Designing a nanobody against a Thermoprotei flavodoxin-like protein

The target was a flavodoxin-like domain-containing protein from Thermoprotei, possibly a single domain of it: MPKLKKIILVTATHHPYHNLWSKLAEEIASKHNVELEVKHEDYVFLIEHGDTDEYGMAWVPQILAEFDDGTIKVLLSQLPLNEALQPDAEKAIEIMTEKIKKYEGKS

The starting binder was a nanobody: QLQLVESGGGLVQAGGSMRLSCAASGFTGILQAGWHRQAPGKQRELVAKILGGLITYDDSVKGRFTISRDNTKNTVYLQMNSLKVEDTAVYYCAARDYSDPTNRLYWGQGTQVTVSS

Structure prediction before any mutation:
Amino acid sequence: MPKLKKIILVTATHHPYHNLWSKLAEEIASKHNVELEVKHEDYVFLIEHGDTDEYGMAWVPQILAEFDDGTIKVLLSQLPLNEALQPDAEKAIEIMTEKIKKYEGKS
Amino acid sequence: QLQLVESGGGLVQAGGSMRLSCAASGFTGILQAGWHRQAPGKQRELVAKILGGLITYDDSVKGRFTISRDNTKNTVYLQMNSLKVEDTAVYYCAARDYSDPTNRLYWGQGTQVTVSS
């Protein structure tokens, strides 16, 4: 069964939500006791491993997981919003936790 | 209110040049942008995109079209040279804004480009 090896944050430091995405990435990495790697505007990496739209366009920020079998999966590419249309950090952690659990449950 | 407004389209002779502009009104900053086109009877297709420092073109326009942006004006451009009749289409600007936490793609209403032989 593949095990989570590291968390990868692809971001831009001038992005208005950079600090929130950094905290989310740090929290999910700490929760699973794995390292965090930060990449800056690495769109080549995101085109290969990240979420893209129907036109093949990638965006920042995104949080990805690398597993010990070498696979890389997207954990978060959009901030979930609460009913007040504000970013919901607790929901974001929940989404990423469930994706990690789901992938580690496959063999 | 966030919106994209294209300008610069019109009628041009084959072999000519035209520059399209896309003003990103209300954007904090352009995270990424692209130019798309839809010819009569065809699906909308990506023509050129700019993702940070990465620029990509559809093969049909490579070497003839240039995408660029001016961050001080929140504006994206498409310089079209050596125009062909098959370049005739409605051209649409699309962009993502740095301040949108959902990374939504915004679209302009389009500008007609007609290339006559």

Residues are numbered sequentially along each chain, not by an antibody scheme. All structures and binding effects here came from computation, not experiment.

The nanobody sat mostly against target loops. In CDR3, Arg96 formed a salt bridge with target Asp53, while Tyr98, Pro101, Thr102 and Asn103 mixed hydrogen bonds with close packing. Gln32 of CDR1 and Lys49 and Leu51 of CDR2 gathered around target Met57, and framework residues His36 and Trp107 rested against target Tyr55. This was the first baseline, meaning the best design so far, from which each new design was made and against which it was judged.

1. The first design changed Leu31 to Asp in CDR1, where the leucine grazed target His15, Tyr43, Trp59 and Val60. The predicted effect was about neutral, so the baseline stayed. Asp31 hydrogen-bonded to target Tyr43 and binder Leu51 reached target Ile47, but binder Gln32 lost its bond to the target's Ala58 backbone. The gains and loss may have cancelled out.

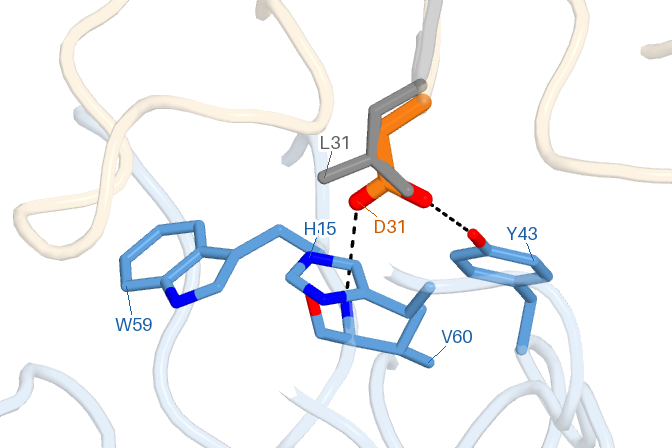
Leu31 to Asp, with the old side chain gray, the new one orange, and target His15, Tyr43, Trp59 and Val60 blue. Here and below, any dashes link polar atoms that lie close in one sampled model; the text follows the consensus of the predictions, so the two can differ.

2. Changing Leu31 to Ile, beside the same target residues, was computed to be unfavorable. The nanobody could not be placed reliably. Unlike leucine and aspartate, isoleucine branches right next to the backbone, which may suit this loop poorly.

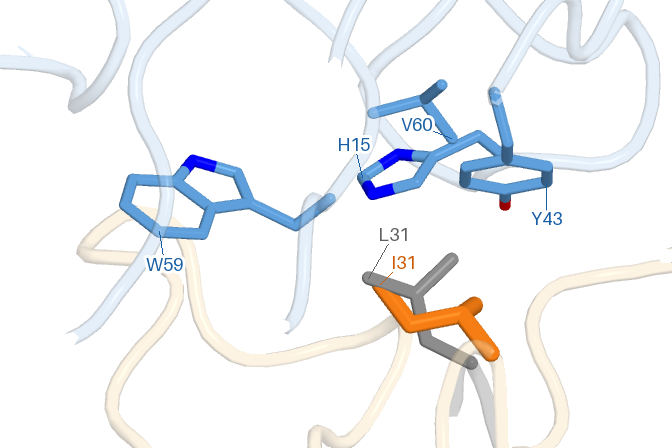
Leu31 to Ile, with target His15, Tyr43, Trp59 and Val60.

3. In CDR3, Thr102 lay against target Leu81 and hydrogen-bonded through its backbone to target Gln78. The predicted effect of Thr102 to Val was positive, and this became the baseline. Both contacts survived. Valine has a methyl in place of threonine's hydroxyl, probably a better neighbor for the nonpolar Leu81.

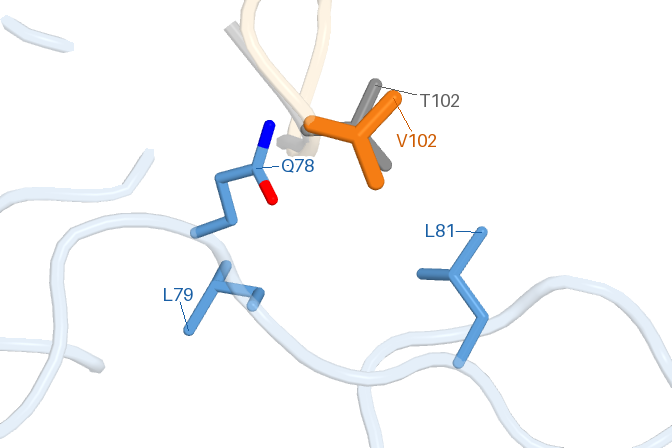
Thr102 to Val, beside target Gln78, Leu79 and Leu81.

4. This design combined Leu51 to Glu in CDR2 with Val102 to Leu. In the baseline, Leu51 touched target Tyr43, Ile47 and Met57, and Val102 met target Gln78 and Leu81. The pair was computed to be favorable, and both were carried forward. Glu51 kept only Tyr43 of its old partners but added a hydrogen bond to the target's Ala58 backbone, while Leu102 preserved valine's contacts. The new bond, the larger nonpolar side chain at 102, or both could have helped.

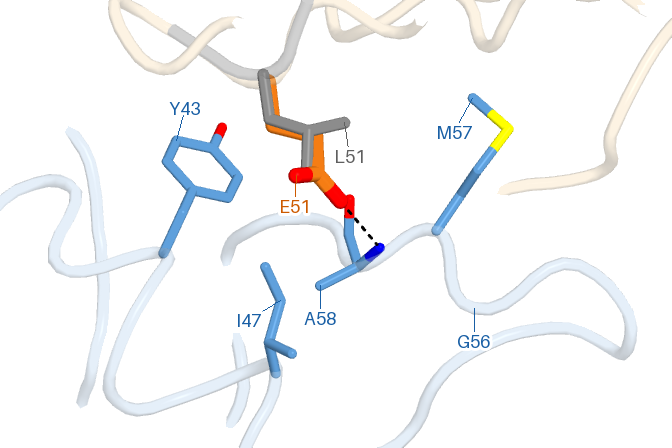
Leu51 to Glu, among target Tyr43, Ile47, Met57 and Ala58.

5. Gln32 to Leu came with Leu102 to Ile. The glutamine had touched target Met57 and bonded to the Ala58 backbone, while the leucine met target Gln78 and Leu81. The predicted effect was strongly negative, with no dependable binding arrangement. A leucine side chain cannot replace glutamine's hydrogen bond, a plausible cause, though neither substitution was tested alone.

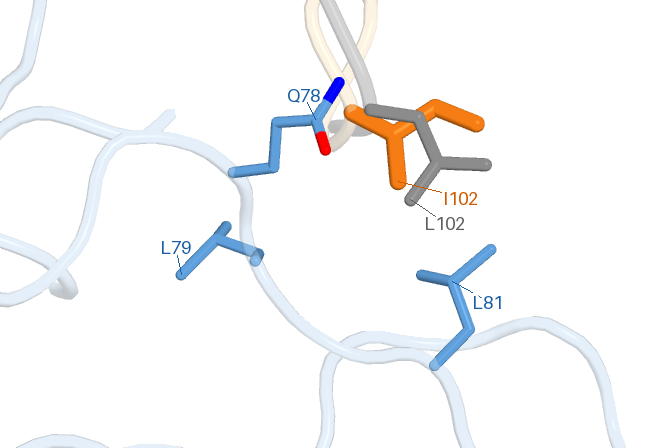
Leu102 to Ile, near target Gln78, Leu79 and Leu81.

6. Gly34 to Asp added a side chain where CDR1 only brushed target Met57. It was computed to be highly unfavorable, and the nanobody's position became uncertain. There may be little room beyond what glycine occupies.

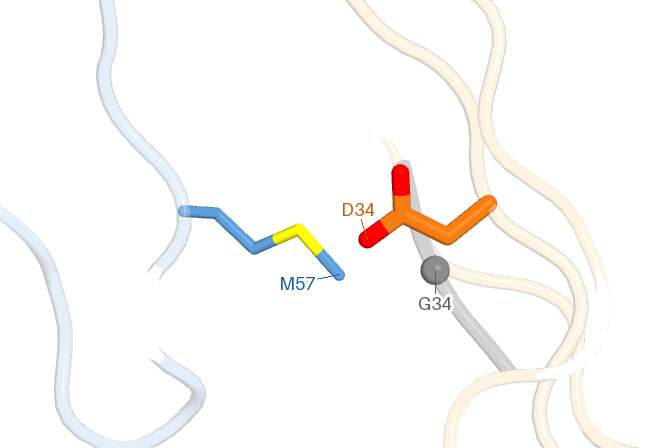
Gly34 to Asp, next to target Met57.

7. Gly34 to Lys put the opposite charge at the same spot by target Met57. The predicted effect was again strongly negative, without a trustworthy complex. Since both charges fared badly, bulk or the cost of burying any charge seemed a likelier cause than its sign.

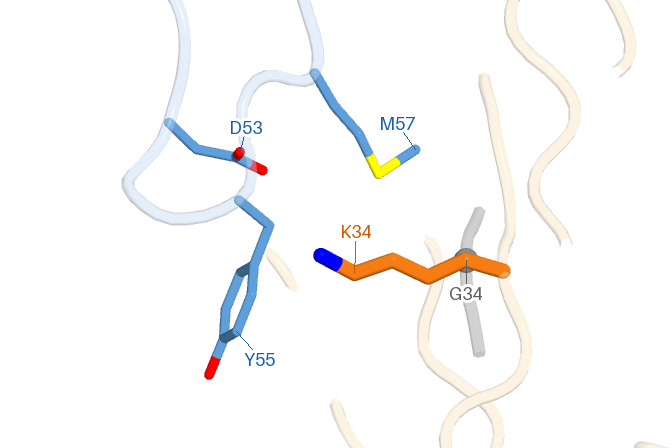
Gly34 to Lys, with target Asp53, Tyr55 and Met57.

8. Leu54 to Asn in CDR2 was paired with Arg96 to Ser in CDR3. Leu54 skimmed the target's helical Tyr43, Val44 and Ile47, while Arg96 formed the salt bridge to target Asp53 and leaned on Trp59. The design was computed to be very unfavorable and had no clear placement. Serine cannot make that salt bridge, which may explain the result, but the more polar residue at 54 could also have mattered.

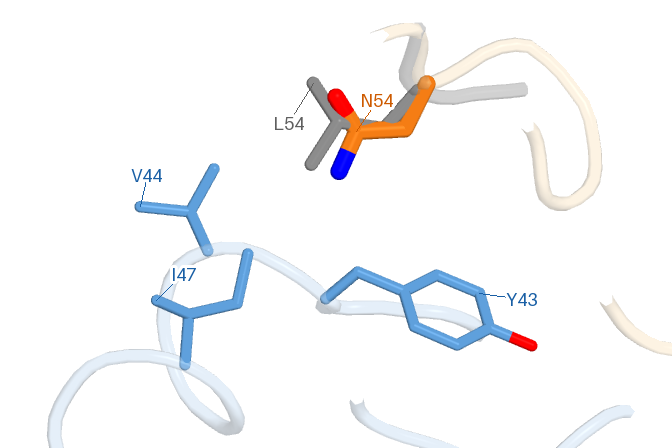
Leu54 to Asn, overlaid on the baseline pose, with target Tyr43, Val44 and Ile47.

9. Next came Leu54 to Lys, beside the same target helix, with Asn103 to Tyr. Asn103 had rested on target Trp59 and hydrogen-bonded to the Ser77 backbone. Their joint predicted effect was strongly negative, leaving no reliable contacts to inspect. Tyrosine may have been too large for asparagine's niche, or lysine ill suited to the nonpolar helix surface.

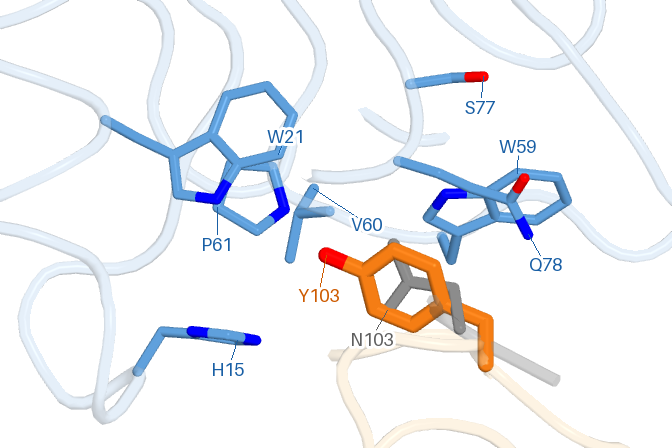
Asn103 to Tyr, among target Trp59, Val60, Pro61, Ser77 and Gln78.

10. Gly52 in CDR2 made only glancing contact with target Glu41 and Tyr43. Changing Gly52 to Leu was computed to be highly unfavorable. No convincing complex emerged, perhaps because the loop needs glycine's small size or backbone freedom.

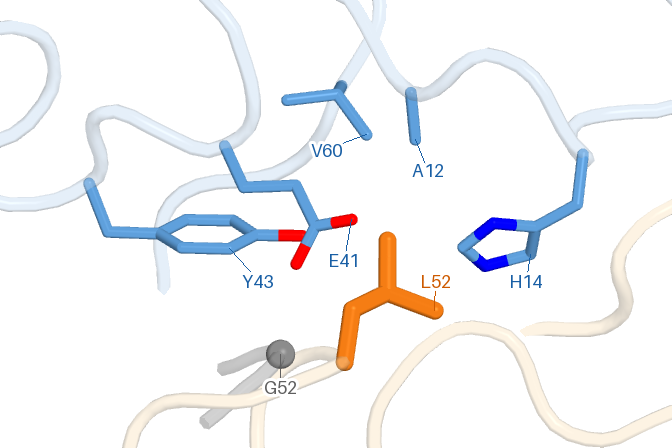
Gly52 to Leu, near target His14, Glu41, Tyr43 and Val60.

11. Leu31 to Ile was tried on the current baseline, where the leucine still grazed target His15, Tyr43, Trp59 and Val60. The predicted effect was strongly negative. This time Ile31 settled against His15 and Val60, so its contacts did not explain the outcome. Branching near the backbone remained a possible cause.

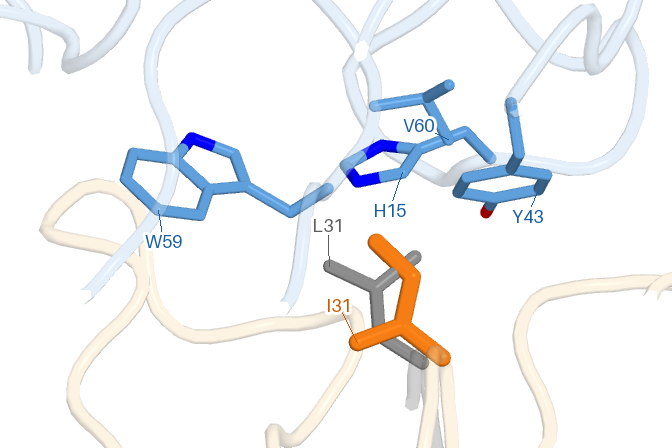
Leu31 to Ile, beside target His15, Tyr43, Trp59 and Val60.

12. Pro101 to Thr and Leu102 to Arg altered neighbors in CDR3. Pro101 nestled against target Tyr17, Leu79 and Leu81 and shared a backbone hydrogen bond with Leu79, while Leu102 met target Gln78 and Leu81. The pair was computed to be very unfavorable. Thr101 kept the packing but lost the bond, and Arg102 kept its bond to Gln78 but left Leu81. New contacts, from binder Leu54 to target Val44 and binder Tyr98 to target His15, did not compensate. Proline's rigidity, leucine's nonpolar surface, or both were probably missed.

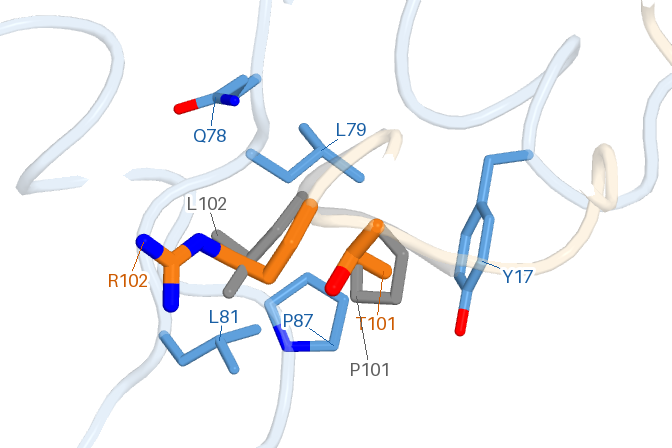
Pro101 to Thr and Leu102 to Arg, with target Tyr17, Gln78, Leu79 and Leu81.

13. Leu102 to Asp and Asn103 to Ser changed the residues facing target Gln78 and Leu81, and target Trp59 and Ser77, respectively. The predicted effect was strongly negative, and the binding geometry was unresolved. A charge beside Leu81 could be costly, and serine may be too short to replace asparagine's contacts.

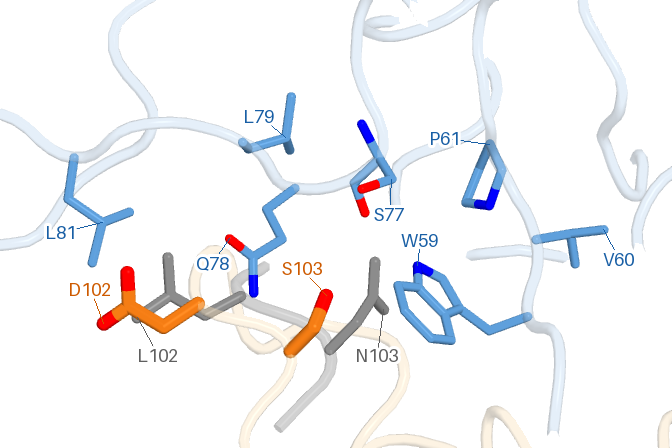
Leu102 to Asp and Asn103 to Ser, overlaid on the baseline pose, with target Trp59, Ser77 and Leu81.

14. CDR2 received Lys49 to Asp and Glu51 to Asp. Lys49 had bonded to the target backbone at Gly56 and touched Met57, while Glu51 bonded to it at Ala58 and touched Tyr43. This was computed to be highly unfavorable, with no credible placement. Aspartate is shorter than either residue and may not reach those backbone groups, and it also reversed the charge at 49.

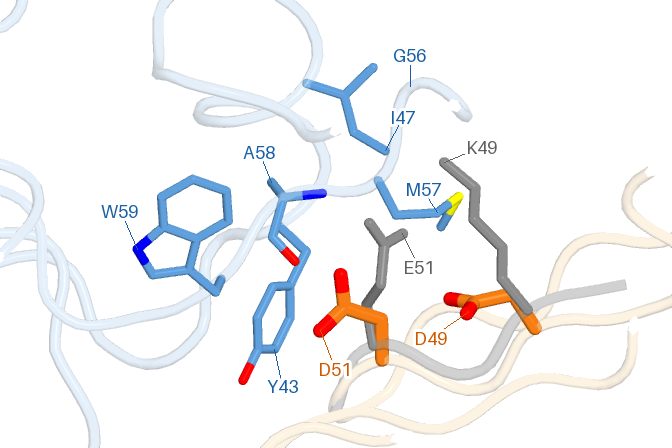
Lys49 to Asp and Glu51 to Asp, near target Tyr43, Gly56, Met57 and Ala58.

15. Gln32 to Glu replaced the CDR1 amide that touched target Met57 and bonded to the Ala58 backbone. The predicted effect was positive, making this the baseline. Glu32 switched partners, lying against target Tyr43 and Trp59 and hydrogen-bonding to Tyr43 and the Val60 backbone. Binder Tyr98 traded its contacts with target His14 for a backbone bond to His15, and binder Arg96 lost packing against target Asp53 but kept the salt bridge. The carboxylate probably suited this site because both its oxygens accept hydrogen bonds.

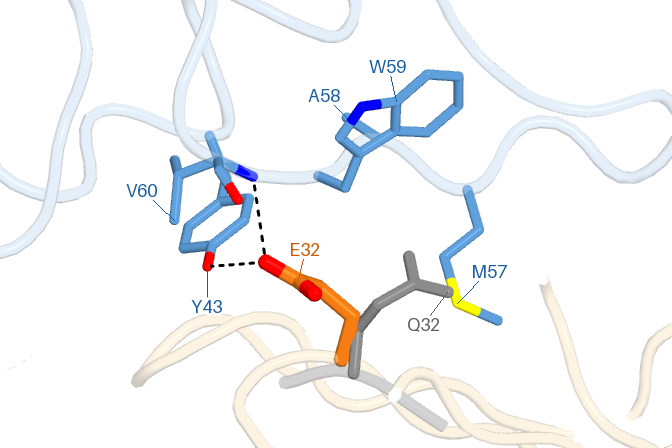
Gln32 to Glu, among target Tyr43, Met57, Ala58, Trp59 and Val60.

16. Leu105 to Arg placed a positive charge where CDR3 lightly touched target Asp53. It was computed to be very unfavorable. Yet Arg105 formed a salt bridge with Asp53 and contacted target Met57, and binder Arg44 reached target Tyr55. These gains did not explain the result, though competition with binder Arg96 for Asp53 was one possibility.

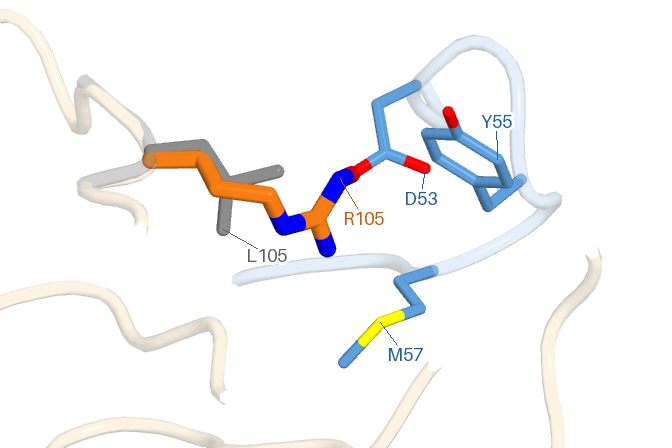
Leu105 to Arg, with target Asp53, Tyr55 and Met57.

17. Ala33 to Met and Gly34 to Ala enlarged two CDR1 residues that scarcely reached target Met57. The predicted effect was strongly negative, and the complex could not be modelled with confidence. Crowding would fit the other results at 34, although Met33 could equally have disturbed the nanobody's fold.

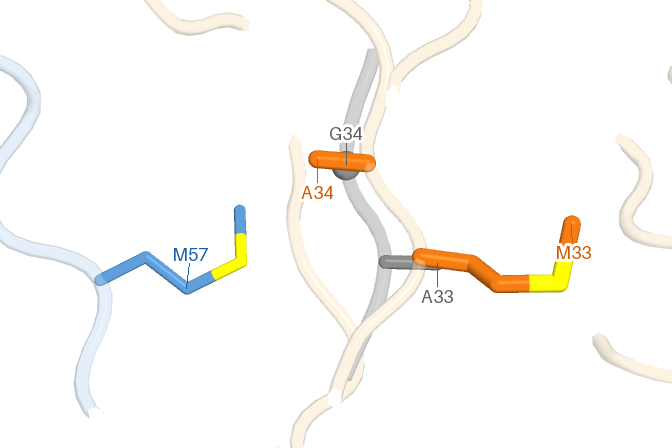
Ala33 to Met and Gly34 to Ala, overlaid on the baseline pose, with target Met57.

The best overall was design 15, which carried Gln32 to Glu, Leu51 to Glu and Thr102 to Leu: QLQLVESGGGLVQAGGSMRLSCAASGFTGILEAGWHRQAPGKQRELVAKIEGGLITYDDSVKGRFTISRDNTKNTVYLQMNSLKVEDTAVYYCAARDYSDPLNRLYWGQGTQVTVSS

It was computed to be far more favorable than the start, and its interface was predicted with confidence.

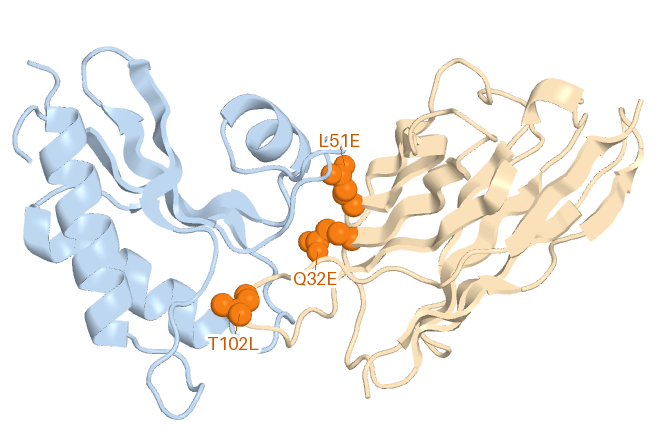
The final complex, with the target pale blue, the binder pale orange and side chains that differ from the start as orange spheres.

Against this target, the predictions favor polar side chains long enough to reach the loop backbone from Gly56 to Val60, supplied here by binder Glu32, Lys49 and Glu51. The target's Tyr17, Leu79 and Leu81 patch appears to prefer proline at binder position 101 and a nonpolar residue, valine or leucine, at 102. Only the gains from Glu32 and Val102 were isolated by single substitutions. The rest of the modelled interface pairs binder Arg96 with target Asp53, Asn103 with target Trp59 and Ser77, Tyr98 with target His15 and Pro16, Leu54 with the target helix, and His36 and Trp107 with target Tyr55.

The predictions argue against enlarging binder Gly34 or Gly52, and against isoleucine at 31 or arginine at 105. Less certainly, because those substitutions came in pairs, they disfavor leucine at 32, a charge at 102, and shorter side chains at 49, 51, 96 or 103. They favor modest changes that refine existing contacts while keeping the small residues small.